Nanobody variants against an Acinetobacter adhesin-like protein

The target was a surface-adhesin protein E-like domain-containing protein from Acinetobacter. Its site comprised several strands, with loops and a helical segment.

Target sequence: MNNKFLIHCSVLFALSVPLSHGANWTAVSIKDDHSLYYDEESIKIVNGDTNLKQVWQKVIFRIDTENTRKNDYMLSLEYFNCEDGKRALKKLYIYNANRTLKYNFTHEKLKFEDIVPESFSEIVFKSVCLKA

Starting nanobody: QVQLQESGGGLVQPGGSLRLSCAASGFTVDDYMMSWVRQAPGEGREWVSSIDYGTDKTYYADSVKGRFTIARDNVKNTLYLLMDSLKSDDTAVYYCARFDVNTRGLSGSWGQGTQVTVSS

Predicted complex (target, then binder):
Amino acid sequence: MNNKFLIHCSVLFALSVPLSHGANWTAVSIKDDHSLYYDEESIKIVNGDTNLKQVWQKVIFRIDTENTRKNDYMLSLEYFNCEDGKRALKKLYIYNANRTLKYNFTHEKLKFEDIVPESFSEIVFKSVCLKA
Amino acid sequence: QVQLQESGGGLVQPGGSLRLSCAASGFTVDDYMMSWVRQAPGEGREWVSSIDYGTDKTYYADSVKGRFTIARDNVKNTLYLLMDSLKSDDTAVYYCARFDVNTRGLSGSWGQGTQVTVSS
Repeated sequence: MNNKFLIHCSVLFALSVPLSHGANWTAVSIKDDHSLYYDEESIKIVNGDTNLKQVWQKVIFRIDTENTRKNDYMLSLEYFNCEDGKRALKKLYIYNANRTLKYNFTHEKLKFEDIVPESFSEIVFKSVCLKA
Repeated sequence: QVQLQESGGGLVQPGGSLRLSCAASGFTVDDYMMSWVRQAPGEGREWVSSIDYGTDKTYYADSVKGRFTIARDNVKNTLYLLMDSLKSDDTAVYYCARFDVNTRGLSGSWGQGTQVTVSS
């Protein structure tokens, strides 16, 4: 009776990726191995909690890594709790340089975890939460 | 200590089927987004499929959609990839992964991989 094989709706994920969404990407770390940005216009208060903010983050990989190639880029929708310094990933997309999708994740439930020191999320957290 | 062990690979004819298994220890697979990734000779790793924690929502690369099924057995703490209608392009080492993006990019805990070879 209940079908456990759900139909995957890949069209919804493709339509939700704002590659040319007029984004104001603010650079927060430009290094030989990466370029890190966040979209300031994407910052929103979540569920009316002024300590809980969502933001789109972009990383361009400038060298090959174990899981990515040079000029692959990662788009992630990050949730930050500015009060306790925790972070949750809501959405993740990784594209190659030709805009072909390599990875696609969306979490339906958020899992907040401690922000790892020196991570991309920490750098963006400082810009979003600490330098308002 | 996080450990992932893949098994179930082998040689199969085009159109055939395989079931890959990934036994996990050191964490509960239902607490994390779990994924299958593959690597063909001379190529980078390619994402195949993921299953989200808590909701069992699944995601597939276009190249495998409709042919592969990811599943999780929380009692056995085991991830599966059911592969049907296999093609020669599916030949690769298949890895079970727990992805982590709370660092300097996409990293994760990986198994040793299991070889899938599709040839006539």

Numbering ran sequentially along each chain, not by an antibody scheme. All structures and binding effects here were computed, not measured.

The first mutant had histidine in place of Asp52, a CDR2 residue that hydrogen-bonded to target His107 and the Glu108 backbone. Bearing this edit, the binder was predicted to bind less strongly than the start. No reliable pose emerged, but the site probably suited a small hydrogen-bond acceptor.

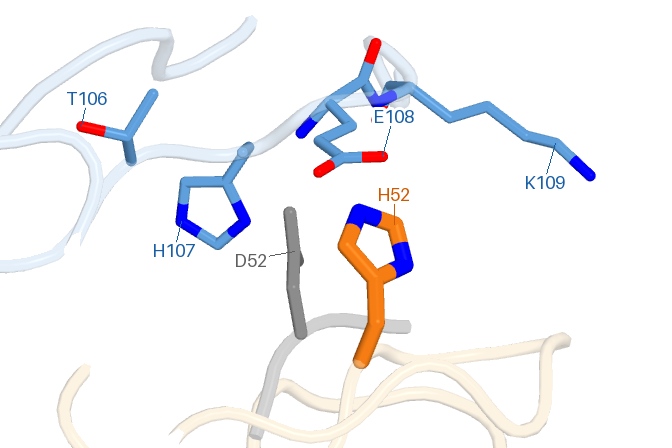
Binder Asp52 (gray) and its histidine replacement (orange) beside target His107 and Glu108 (blue). In every panel, a dashed line is a polar contact in that particular model; the text follows the consensus of the predictions, so the two can differ.

In CDR3, alanine replaced Phe99, which touched target Tyr103, and lysine replaced Arg104, which met target Asp33 and Phe120. Predicted recognition was poorer than in the running best. The pose was uncertain, and neither edit could be singled out.

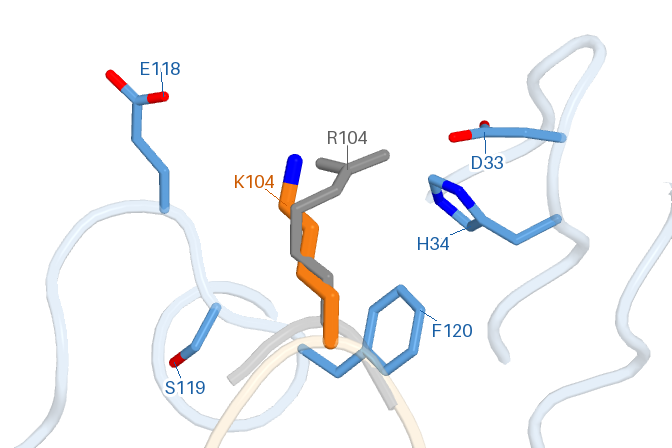
Lysine in place of Arg104, near target Asp33 and Phe120.

The same lysine was then paired with phenylalanine in place of Tyr59, which hydrogen-bonded to the target's Thr106 backbone. Set against the running best, this mutant was a roughly equivalent predicted binder and was not kept. Phe59 lost the bond but lay against target Phe105 and Thr106, while Lys104 touched target Glu118. This tolerance suggested that losing Phe99 had caused the previous decline.

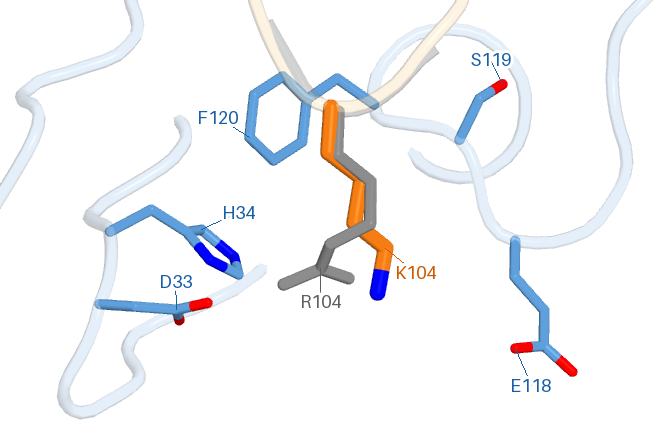
Lysine in place of Arg104, near target Glu118 and Phe120.

Next came serine in place of Gly105, which grazed target Phe61, Met74 and Phe120. Predicted affinity rose, making this the running best. The serine only brushed target Asn67, but the pose shifted: binder Phe99 gained target Leu89 and Leu92, and binder Arg45 reached the target's Glu66 backbone, while binder Trp47 and Asp52 lost some contacts. Replacing flexible glycine may have favored another loop shape.

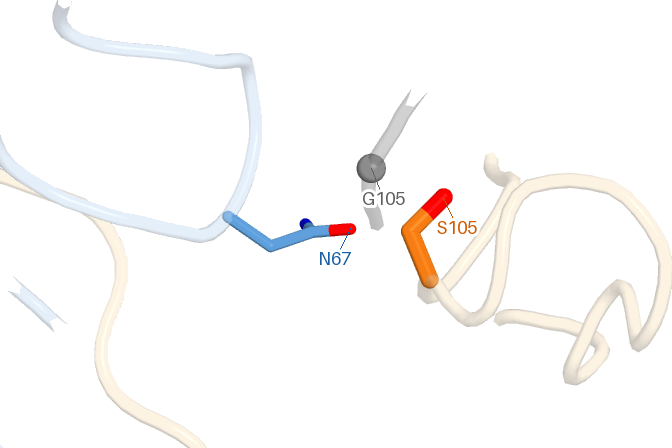
Serine in place of Gly105 near target Asn67, with the old binder overlaid on the new pose.

Phenylalanine again replaced Tyr59, now with tyrosine in place of Asn102, which hydrogen-bonded to target Arg87 and touched Val116. Bearing both, the binder was predicted to bind far less strongly and could not be placed reliably. The bulky Tyr102 was the likelier cause, although Phe59 had been tolerated only in the earlier pose.

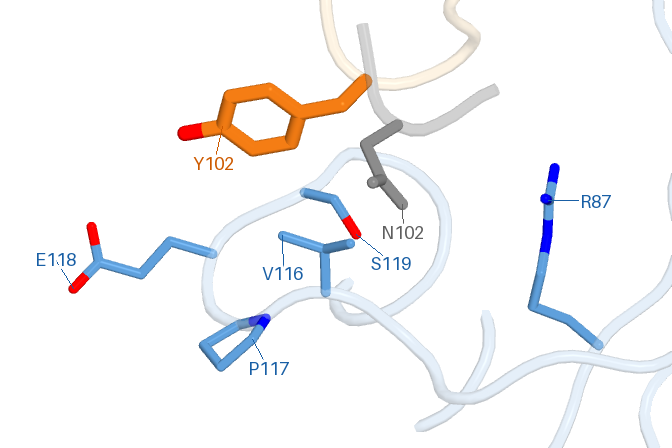
Tyrosine in place of Asn102, near target Arg87 and Val116.

Another mutant had alanine in place of Val101, which touched target Arg87, and phenylalanine in place of Leu106, whose backbone bonded to target Asn67. Predicted recognition was greatly improved, and both edits were carried forward. Ala101 made a backbone hydrogen bond to target Arg87, Phe106 added contact with target Tyr103, and binder Arg45 formed a salt bridge with target Glu66. Aromatic packing and reduced crowding could each have helped.

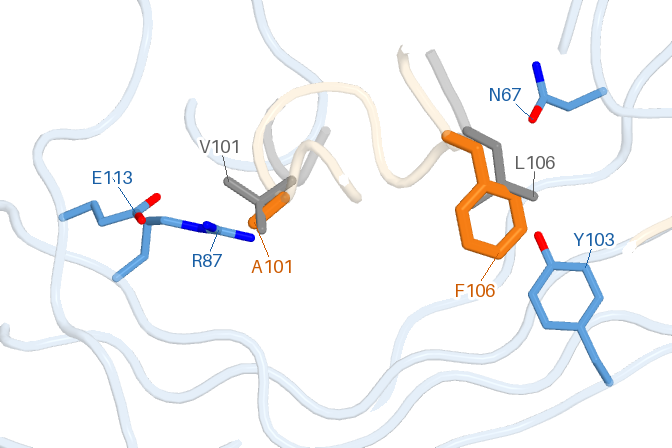
Alanine and phenylalanine in place of Val101 and Leu106, near target Asn67, Arg87 and Tyr103.

Alanine then replaced Met33, which rested on target Phe105 and His107 from CDR1, and methionine replaced Asn102, beside target Val116. Set against the running best, this was a far weaker predicted binder. With no dependable pose, lost packing at either position remained a conjecture.

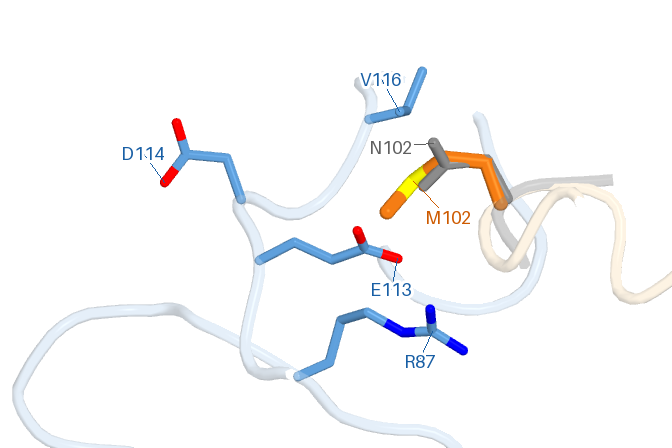
Methionine in place of Asn102, near target Arg87 and Val116.

Proline in place of Ala101, whose backbone held target Arg87, came with histidine in place of Arg104. By now that arginine hydrogen-bonded to target Gln57, Ser76 and Ser121, lay against Met74 and formed a salt bridge with Glu78. Predicted affinity fell. Pro101 kept the backbone bond, while His104 bonded to target Glu78 and Arg87 but missed the other three polar partners, probably for lack of reach.

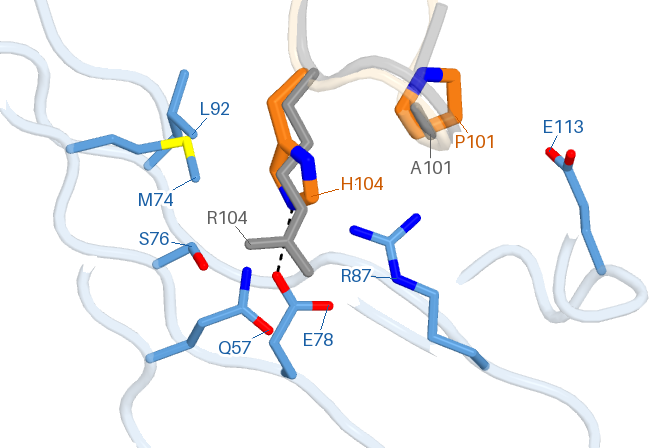
Proline and histidine in place of Ala101 and Arg104, near target Glu78 and Arg87.

Histidine again replaced Arg104, with proline in place of Met33, the neighbor of target Phe105 and His107. So edited, the binder was expected to bind far less strongly. His104 retained only target Met74 and Glu78. Pro33 still touched both rings, but CDR2 contacts rearranged, and binder Lys57 lost its salt bridge to target Glu108. Proline may have distorted the nearby backbone.

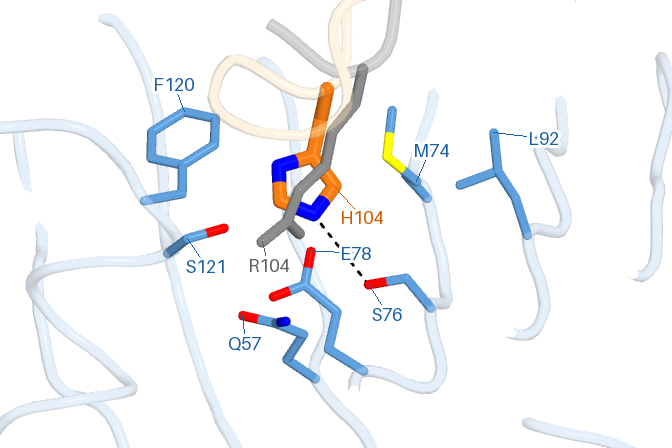
Histidine in place of Arg104, near target Met74 and Glu78.

Arginine next replaced Tyr53, which lay along target His107, Lys109 and Lys111, and aspartate replaced Ser105, which touched target Asn67. Modelled recognition was poorer than in the running best. Arg53 and Asp105 gained hydrogen bonds to target His107 and Asn67 respectively, but a positive charge near the target's lysines may have outweighed these.

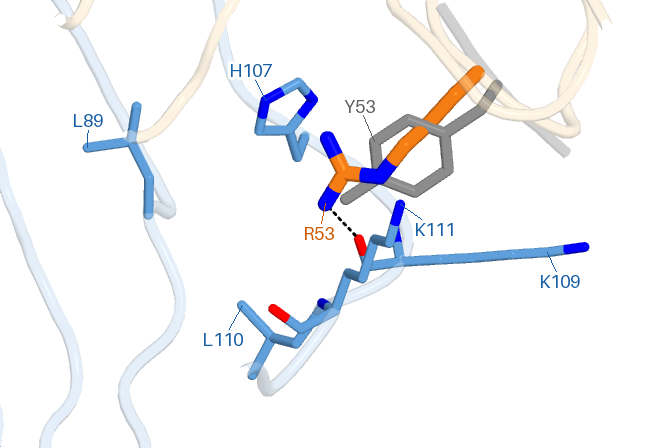
Arginine in place of Tyr53, near target His107, Lys109 and Lys111.

Histidine in place of that same Tyr53 accompanied tryptophan in place of Asp31, whose backbone bonded to target Lys111. Compared with the running best, this was a much weaker predicted binder. No trustworthy pose was available to explain the loss.

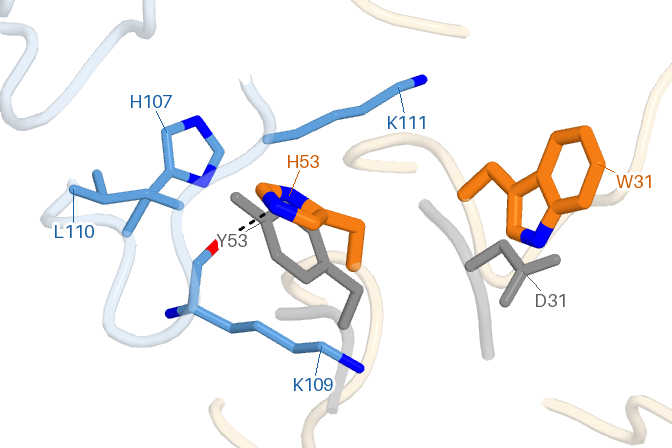
Tryptophan and histidine in place of Asp31 and Tyr53, near target His107 and Lys111.

Histidine in place of Arg104 was then tried alone, at the polar cluster around target Glu78. Computed affinity dropped. His104 hydrogen-bonded to that glutamate and touched target Met74, Leu89 and Leu92, apparently a poor exchange for arginine's salt bridge and wider bonding. The steeper fall when Pro33 accompanied it implied an added cost from the proline.

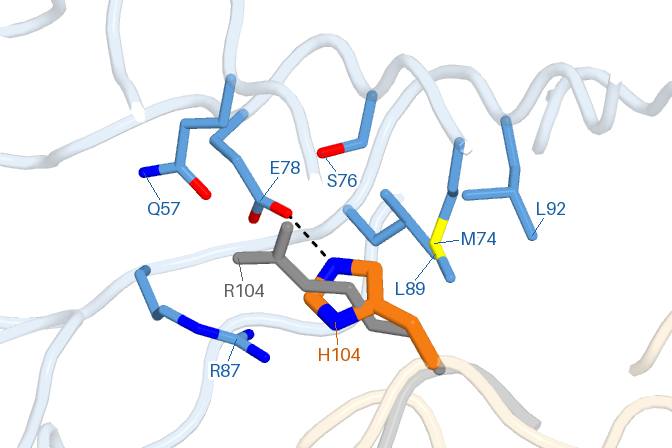
Histidine in place of Arg104, near target Met74, Glu78, Leu89 and Leu92.

Serine in place of Arg104, at the same cluster, was combined with glutamine in place of Tyr53, beside the target's lysines. Bearing these edits, the binder was predicted to bind less strongly. Ser104 touched only target Met74, and Gln53 kept its bond to the target's Lys109 backbone but no longer lay against either lysine. Either loss could have mattered.

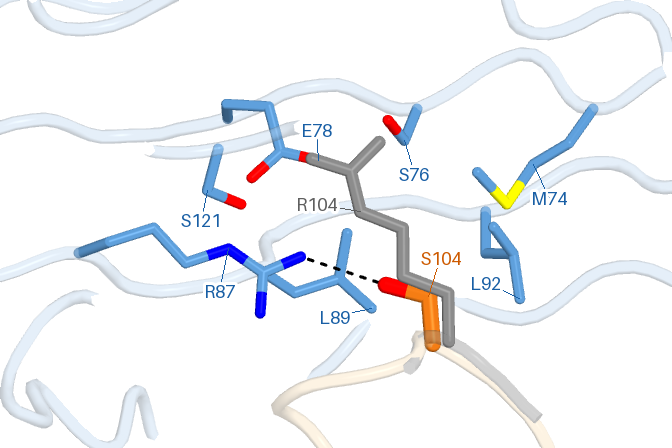
Serine in place of Arg104, near target Met74 and Glu78.

A single edit put serine in place of Met33, against target Phe105 and His107. Predicted recognition was far poorer than in the running best. Ser33 hydrogen-bonded to that histidine, but packing on both rings vanished and binder Asp52 lost its own bond to it. This patch apparently needed nonpolar bulk.

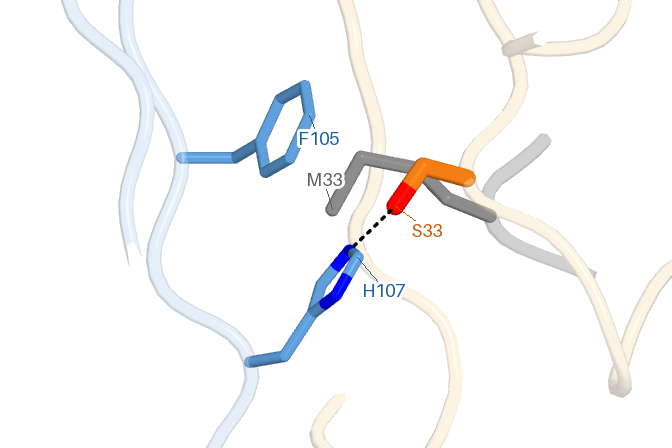
Serine in place of Met33, near target Phe105 and His107.

Proline then replaced Asp52, the partner of target His107, and lysine replaced Phe106, which met target Asn67 and Tyr103. Set against the running best, this was a far weaker predicted binder, with an unresolved pose. Losing a hydrogen bond, aromatic packing or both could have been responsible.

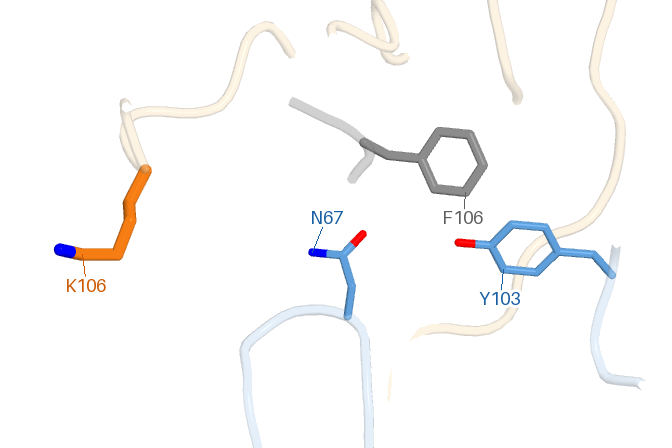
Lysine in place of Phe106 near target Asn67 and Tyr103, with the mutant overlaid on the earlier pose.

Tyrosine in place of Met33, on target Phe105 and His107, was paired with glutamate in place of Ala101, whose backbone held target Arg87. Predicted affinity rose, and both edits were kept. Tyr33 contacted both rings, while Glu101 preserved the backbone bond and added packing and a hydrogen bond to target His107. The aromatic ring, the new bond or both may have contributed.

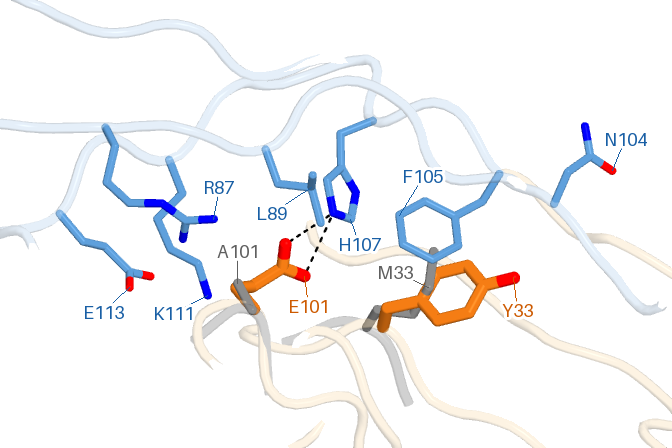
Tyrosine and glutamate in place of Met33 and Ala101, near target Arg87, Phe105 and His107.

This mutant, carrying Tyr33, Glu101, Ser105 and Phe106, was the best overall, with a confidently modelled interface and far stronger predicted binding than the start.

Final nanobody: QVQLQESGGGLVQPGGSLRLSCAASGFTVDDYYMSWVRQAPGEGREWVSSIDYGTDKTYYADSVKGRFTIARDNVKNTLYLLMDSLKSDDTAVYYCARFDENTRSFSGSWGQGTQVTVSS

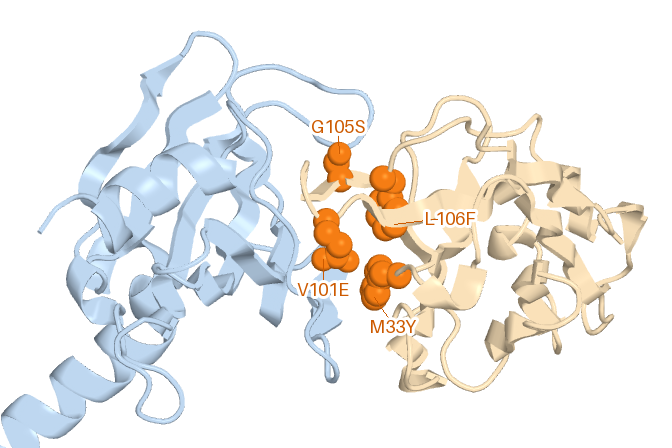
The final complex, with the target pale blue, the binder pale orange and side chains differing from the start as orange spheres.

The predictions favored a binder that covered target Phe105 and His107 with a large nonpolar or aromatic residue at position 33, supported by its own Asp52 and Tyr53. In CDR3 they favored Phe99 against target Leu89 and Leu92, serine over glycine at 105, and long, positive Arg104 at the polar cluster around target Glu78. Binder Phe106 and Glu101 were also favored, though only as parts of paired edits. The clearest things to avoid were serine at binder position 33 and histidine at 52 or 104. Paired edits argued, less firmly, against alanine or proline at 33, larger residues at 102, and replacing Tyr53 or Phe99.